The target is a DUF1850 domain-containing protein from Oceanibaculum, possibly just one domain of it, and the starting design is a 93-residue minibinder.

Target: MPRIGIQGHPDGTKLAEMTAGPDGGFALRYIHSVALTPVVSRYRLEDGHIVQTAEEFDQHGFGLPYGADRPGERLELRDGRFVLHMHRAMGPLYVRVSAPYGNRLDGAESLDLTQWGARRLELVPLPCG

Starting design: GSYPKPPLGKYDPVGQYDGVPYSVPRERRFLEFLKEKAKTDNKKDLKTIIKNLQFFIDYMKEYLKENPNDKDSKELIKEYKKEKKKVEKKLAQ

Modelled complex:
Amino acid sequence: MPRIGIQGHPDGTKLAEMTAGPDGGFALRYIHSVALTPVVSRYRLEDGHIVQTAEEFDQHGFGLPYGADRPGERLELRDGRFVLHMHRAMGPLYVRVSAPYGNRLDGAESLDLTQWGARRLELVPLPCG
Amino acid sequence: GSYPKPPLGKYDPVGQYDGVPYSVPRERRFLEFLKEKAKTDNKKDLKTIIKNLQFFIDYMKEYLKENPNDKDSKELIKEYKKEKKKVEKKLAQ
Repeated sequence: MPRIGIQGHPDGTKLAEMTAGPDGGFALRYIHSVALTPVVSRYRLEDGHIVQTAEEFDQHGFGLPYGADRPGERLELRDGRFVLHMHRAMGPLYVRVSAPYGNRLDGAESLDLTQWGARRLELVPLPCG
Repeated sequence: GSYPKPPLGKYDPVGQYDGVPYSVPRERRFLEFLKEKAKTDNKKDLKTIIKNLQFFIDYMKEYLKENPNDKDSKELIKEYKKEKKKVEKKLAQ
């Protein structure tokens, strides 16, 4: 099973690892700092890099990817929430975490990203063990 | 393009802004998506549509203060307002 490394940014301190879900998927869950509404960003580990596969939200704007701007992307509205389906290769995946916004990383298990205080983190692909 | 940024310059937990600048064609496509989805009887979806129509209207009021001669954006905000009124009427039924 592929894994996700969680490390401090920019210092690179290794903080944790988490096993991805069955298909290499994982999700970042948080309350958006400006919209104050829940966001779920879904990713998959593919060939040693991170691909974003979905963004789930109920209010567009504030930098969220809400437009189906690339071929094959699809926006839907379901039960009061938008889902943008995508396949976007990520560069470095940085996360700003803060206790009020409840940043969590969900894969094979769920990990509280705020446990190391308010800071920047980088999420990195790790090979299978 | 010199379209304004969203009204925030604050913390984004993912740490990346999506990088897509404001454009009238993009926001018109979003309006057409919302108009299609407003055909539903699902009240939760209608409430979400209204909220997002209102967000654009509020955003564009600030944009137009700094860009008073942008005729395309002035027309688009009118279209957003018209749709919001229509969806509110439907929700009240």

The binder's long opening loop runs past target Tyr30, Gly63 and Arg96, while its first two helices lie over target His60, Tyr66, Leu75, Leu77 and Phe82. All structures and outcomes here are computed predictions, not laboratory measurements. Each mutant makes swaps in the best binder so far, called the reference.

## Mutant 1

Problem: What do Glu27Gln in helix 1 and Thr48Ile in helix 2 do?

Solution: The modelled interaction gets weaker. Gln27 keeps the hydrogen bond to target Tyr66. Ile48 reaches target Asp58 but, lacking threonine's hydroxyl, loses the bond to target Gly80's backbone. It also leaves target Phe82, and the pose shifts.

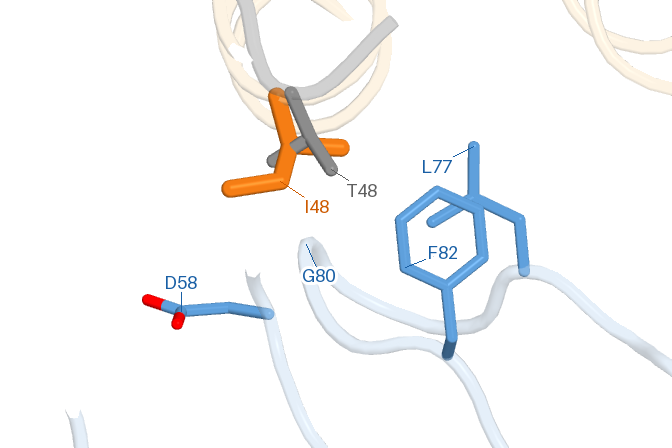
Thr48Ile near target Asp58, Leu77, Gly80 and Phe82, with the old side chain gray, the new orange and target residues blue. In every panel, a dashed line is a polar contact in that particular model; the text counts only contacts that most of the models share.

## Mutant 2

Problem: How do Asp45Tyr and Phe55Met, both in helix 2, fare?

Solution: They are predicted to impair binding severely. Asp45 was hydrogen-bonded to the backbone of target Asp79 and Gly80, and Phe55 lay against target His60, Gly61 and Phe62. The mutant cannot be placed reliably, so its contacts offer no explanation.

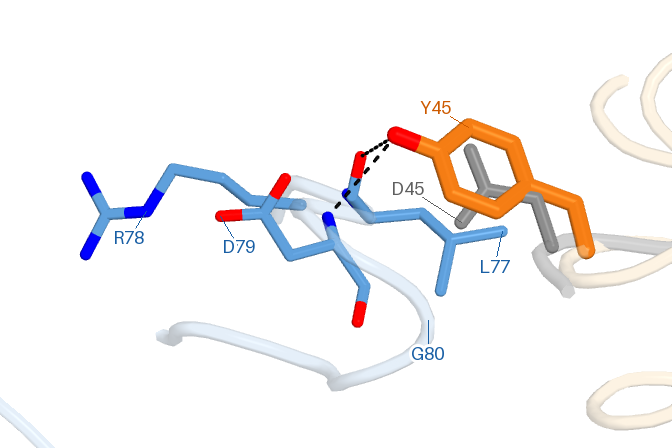
Asp45Tyr beside target Leu77, Asp79 and Gly80.

## Mutant 3

Problem: What about Arg29Ala in helix 1 with Lys51Tyr in helix 2?

Solution: This mutant scores far below the reference. Arg29's salt bridge to target Asp69 disappears, as does Lys51's to target Asp58. Tyr51 bonds to target Gln59 and Ala35's backbone instead, apparently too little compensation.

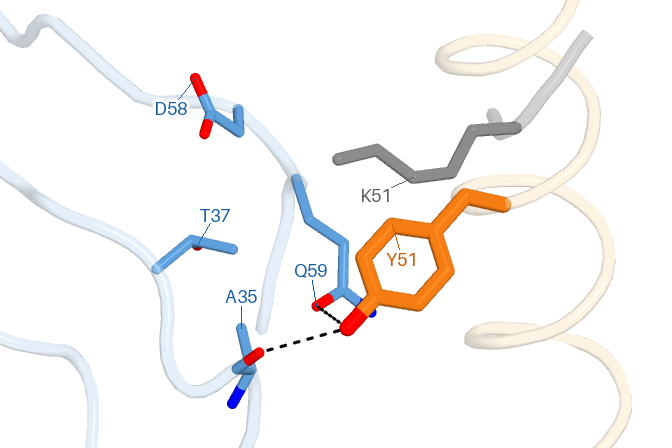
Lys51Tyr with target Ala35, Asp58 and Gln59.

## Mutant 4

Problem: How does Asp18Ala in the loop combine with Phe30Tyr in helix 1?

Solution: The pair is predicted to bind more weakly. Ala18 retains the backbone bond to target Gly63 but leaves Leu64. The binder's new Tyr30 keeps target His60 and Tyr66 but loses Leu75 and Phe82 as the pose shifts. A hydroxyl may suit that oily patch poorly.

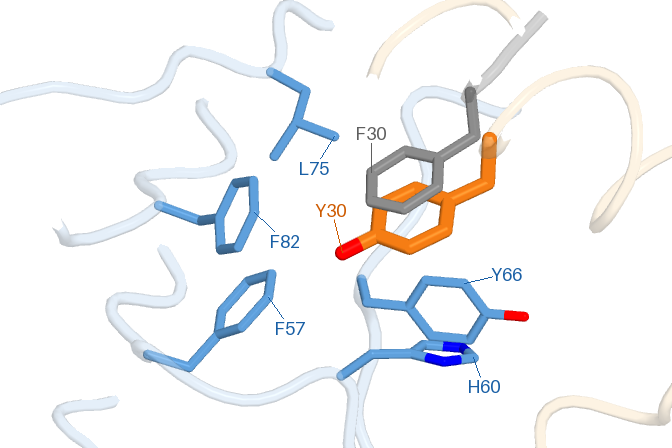
Phe30Tyr among target His60, Tyr66, Leu75 and Phe82.

## Mutant 5

Problem: What happens with Val20Ile in the loop and Asp45Glu?

Solution: The mutant comes out behind in the prediction. Ile20 makes fuller contact with target Asp69. The longer Glu45, however, loses the bond to target Gly80 and brings its charge near target Asp79, where repulsion is likely.

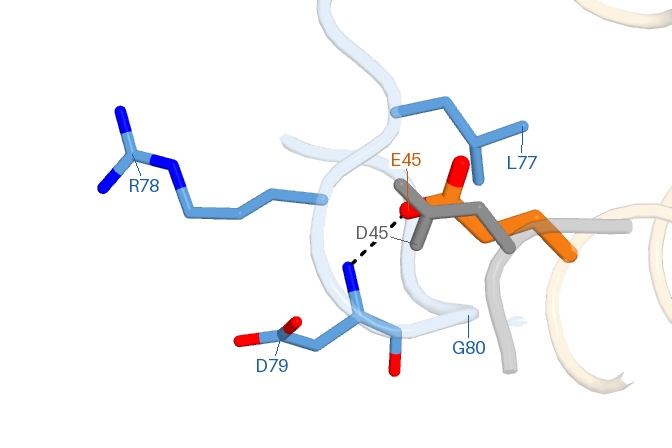
Asp45Glu beside target Leu77, Asp79 and Gly80.

## Mutant 6

Problem: What follows from Val14Thr in the loop and Phe55Tyr?

Solution: The modelled interaction gets stronger, making this the reference. Position 14 moves from target Tyr30 to Leu93. Tyr55 keeps target Phe62 and trades His60 and Gly61 for Gln59, while binder Gln16 gains a hydrogen bond to target Gln52. Either added hydroxyl could be responsible.

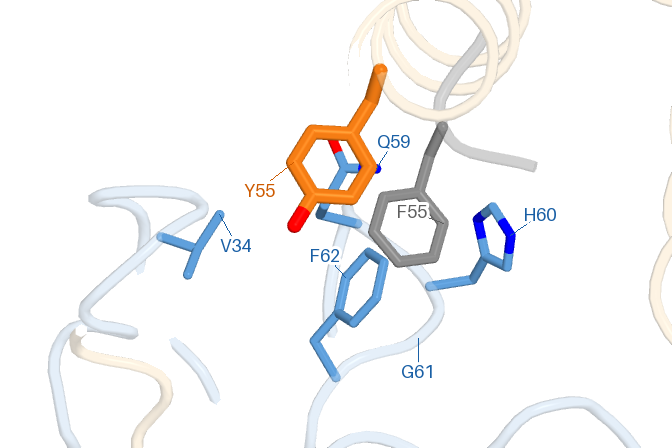
Phe55Tyr near target Gln59, His60, Gly61 and Phe62.

## Mutant 7

Problem: How do Asp12His in the loop and Lys84Leu in helix 3 perform?

Solution: They are predicted to improve binding, and both carry forward. Asp12 touched target Gly63 and bonded through its backbone to Arg96. His12 adds hydrogen bonds to target Ser41 and Glu55, an acid that aspartate would tend to repel. Position 84 has no lasting target contact, so histidine is the likelier cause, though it is not tested alone.

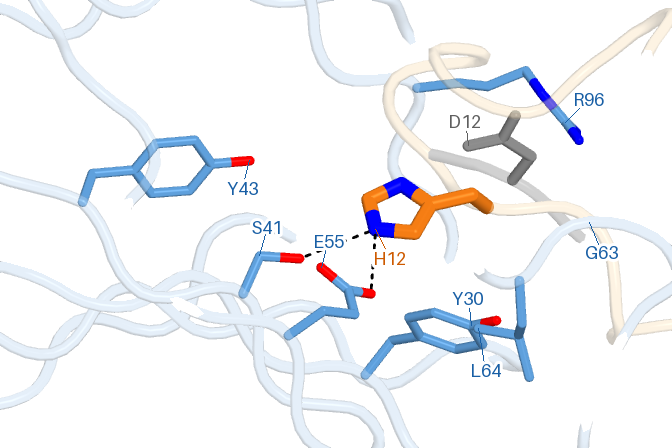
Asp12His with target Ser41, Glu55, Gly63 and Arg96.

## Mutant 8

Problem: What if the reversal Thr14Val accompanies Phe30Leu?

Solution: Predicted binding falls sharply. Val14 loses target Leu93, and Leu30 keeps target His60 but not Leu75 or Phe82, perhaps being too small to span them. Binder His12 also loses its bonds to target Ser41 and Glu55.

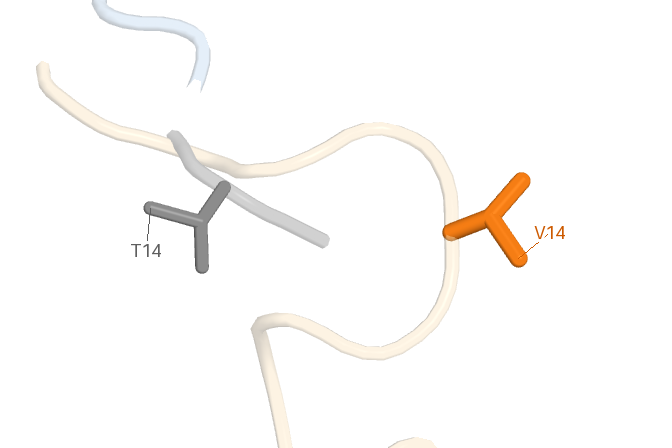
Thr14Val, with the old binder overlaid on the new pose and no target residue near enough to draw.

## Mutant 9

Problem: Where do Tyr3Ala, near the N-terminus, and Asp45Val lead?

Solution: The design scores below the reference. Position 3 has no stable contact either way. Val45 still touches target Leu77, but its hydrocarbon side chain cannot replace aspartate's bonds to the target Asp79 and Gly80 backbone.

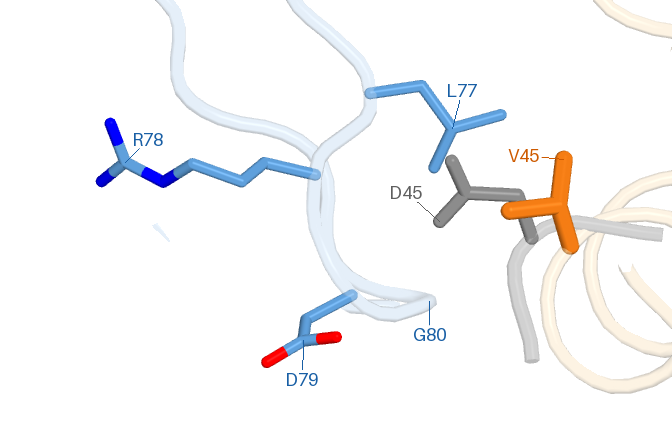
Asp45Val beside target Leu77, Asp79 and Gly80.

## Mutant 10

Problem: How does Phe30Tyr behave alongside the loop swap Pro4Glu?

Solution: The modelled interaction gets much weaker, and the binder docks differently. Position 4, previously free, grazes target Leu75. Binder Tyr30 abandons target His60, Leu75 and Phe82 and only brushes Phe62 and Leu64, again suggesting that this site prefers phenylalanine.

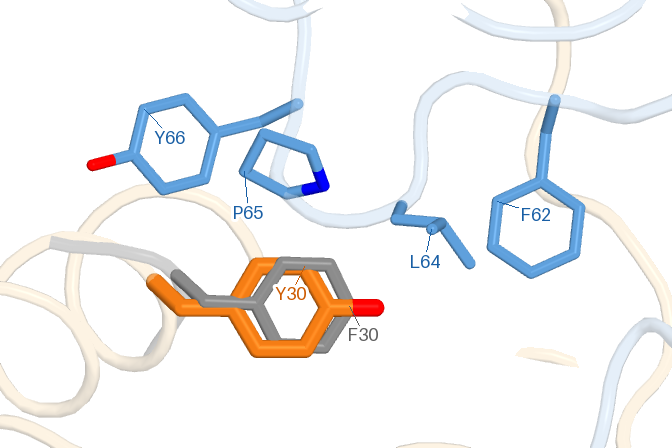
Phe30Tyr near target Phe62, Leu64 and Tyr66, with the old binder overlaid on the new pose.

## Mutant 11

Problem: What comes of Pro6Leu in the loop and Ile49Leu in helix 2?

Solution: This mutant comes out far behind in the prediction. Leu6 gains target Phe62, and Leu49 keeps Leu77, so their own contacts do not explain it. Binder His12 and Gln16 lose hydrogen bonds, possibly because removing proline loosens the loop.

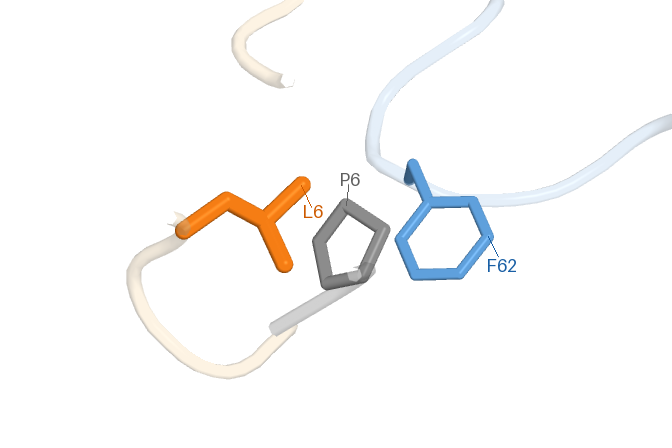
Pro6Leu near target Phe62, with the old binder overlaid on the new pose.

## Mutant 12

Problem: What is the effect of Glu27Arg and Thr48Arg?

Solution: They are predicted to impair binding. Arg27 loses the hydrogen bond that Glu27 now makes to target His60. Arg48 keeps the bond to target Gly80 but leaves Leu77, and its new salt bridge to target Asp58 comes as binder Lys51 loses its own.

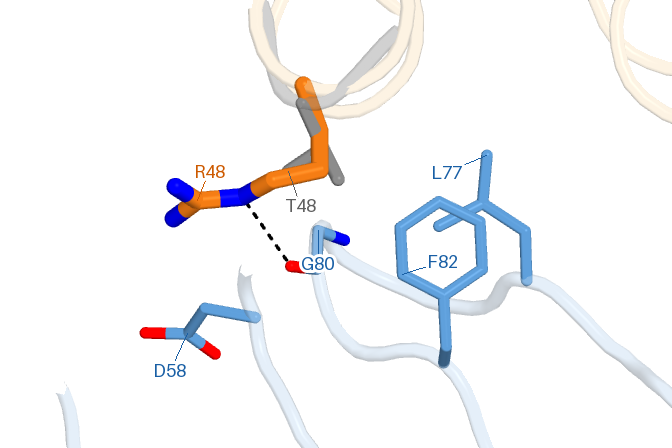
Thr48Arg with target Asp58, Leu77, Gly80 and Phe82.

## Mutant 13

Problem: How do the loop swaps Lys10Trp and Val20Ala fare?

Solution: The mutant is predicted to bind more weakly. Lys10 only skimmed target Gly63, and the bulky Trp10 merely skims target Ser33, Val34, Phe62 and Arg96. Ala20 keeps target Tyr66. The cost may lie nearby, where binder His12 and Gln16 lose hydrogen bonds.

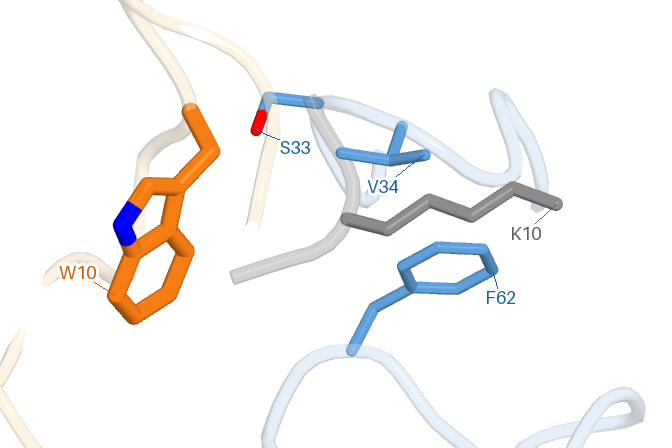
Lys10Trp near target Ser33, Val34 and Phe62, with the old binder overlaid on the new pose.

## Mutant 14

Problem: What about Phe33Met in helix 1 with Tyr59Leu in helix 2?

Solution: The design scores far below the reference and has no dependable pose. Phe33 covered target Leu75, Glu76 and Phe82, while Tyr59 rested on target Phe62. Losing either flat ring could be the cause.

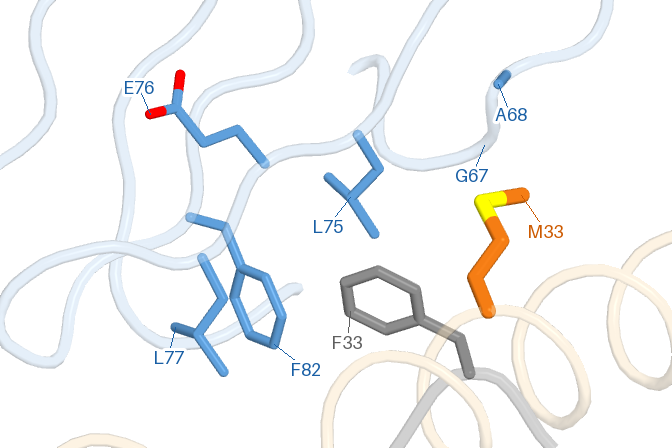
Phe33Met near target Leu75, Glu76 and Phe82.

## Mutant 15

Problem: What do Leu8Asp and Gln16Arg do in the loop?

Solution: The modelled interaction weakens and the pose shifts. Neither residue at position 8 holds the target. Gln16, whose amide both donates and accepts hydrogen bonds, engaged target Tyr43 and Gln52, whereas the longer Arg16 finds no stable partner.

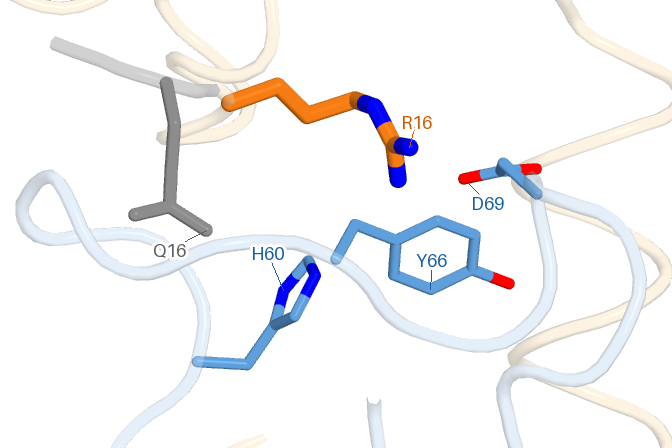
Gln16Arg with target His60, Tyr66 and Asp69, the old binder overlaid on the new pose.

## Mutant 16

Problem: How does the binder respond to Tyr3His and Gly9Met in its loop?

Solution: The prediction is essentially unchanged, so the reference stays. Neither position makes lasting target contact before or after, which probably explains the tolerance.

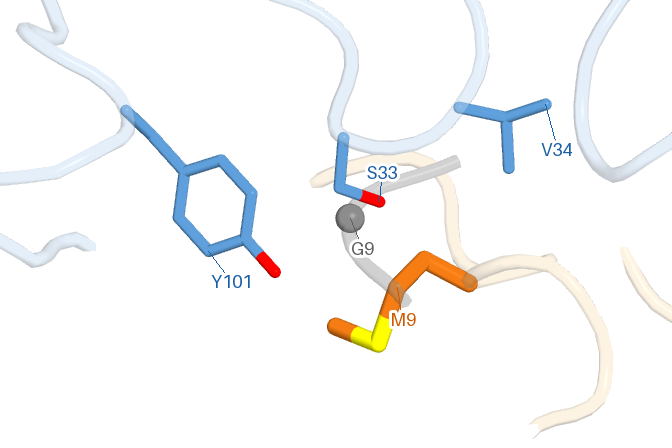
Gly9Met near target Ser33, Val34 and Tyr101, with the old binder overlaid on the new pose.

## Mutant 17

Problem: What results from Glu27Asp and Arg29Lys in helix 1?

Solution: The mutant is predicted to bind more tightly and becomes the reference. Position 27 trades target His60 for side-chain and backbone bonds to Tyr66. Lys29 exchanges the salt bridge with target Asp69 for a bond to Ala68's backbone, and binder Tyr22 settles against target Phe62. Shorter side chains with the same charges may fit better, though their contributions cannot be separated.

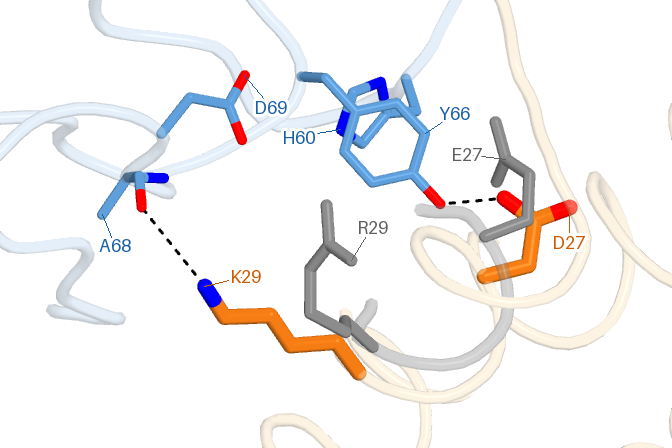
Glu27Asp and Arg29Lys with target His60, Tyr66, Ala68 and Asp69.

## Mutant 18

Problem: What happens with the loop swaps His12Gly and Thr14Ala?

Solution: They are predicted to impair binding heavily. Gly12 loses all of histidine's contacts, including target Tyr30, Ser41 and Glu55. Ala14 leaves target Leu93 and just grazes Tyr94. Binder Pro13's backbone bond to target Arg96 also goes, suggesting that these side chains help seat the loop.

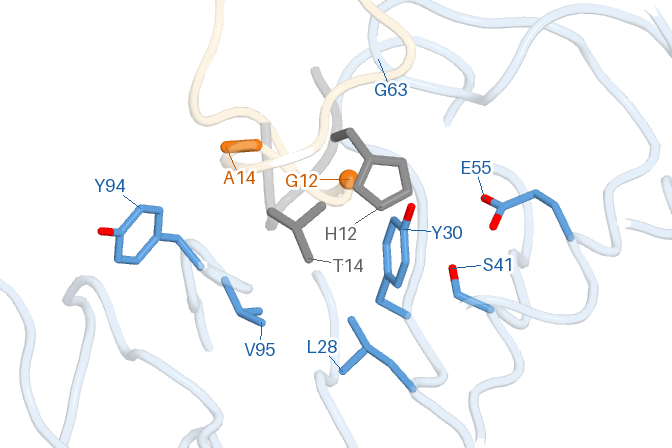
His12Gly and Thr14Ala with target Tyr30, Ser41, Glu55 and Tyr94.

## What the target wants

The best design is mutant 17, carrying Asp12His, Val14Thr, Glu27Asp, Arg29Lys, Phe55Tyr and Lys84Leu. It scores far above the start, with a confidently predicted interface.

Final design: GSYPKPPLGKYHPTGQYDGVPYSVPRDRKFLEFLKEKAKTDNKKDLKTIIKNLQYFIDYMKEYLKENPNDKDSKELIKEYKKELKKVEKKLAQ

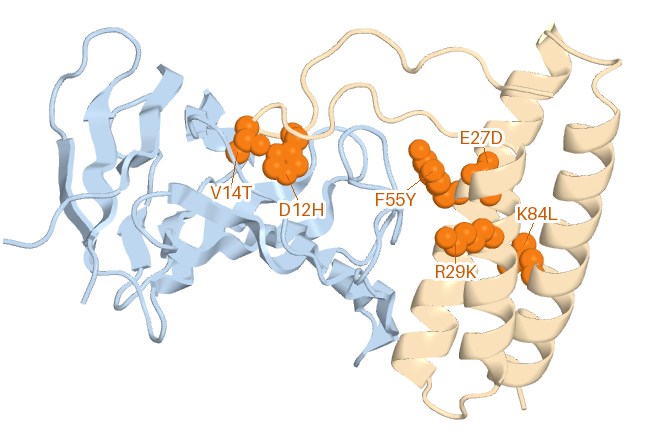
The final complex, with the target pale blue, the binder pale orange and side chains changed from the start as orange spheres.

Although every swap was tested in a pair, the predictions favor a consistent pattern. Binder Phe30 and Phe33 supply nonpolar rings for target Leu75 and Phe82. Compact, polar Asp45 and Thr48 bond to the backbone around target Gly80, and Lys51 pairs with target Asp58. In the loop, binder His12 meets target Ser41 and Glu55, Thr14 rests on target Leu93, and Gln16 bonds to target Tyr43 and Gln52. Binder Asp27 and Lys29 provide hydrogen bonds to target Tyr66 and Ala68, while Tyr55 and Tyr59 cover the target's His60 to Phe62 loop.

The predictions disfavor tyrosine or leucine at binder position 30, longer or hydrophobic replacements at 45 and 48, removing aromatic rings from the interface, and loop swaps that disturb the hydrogen bonds of His12 and Gln16.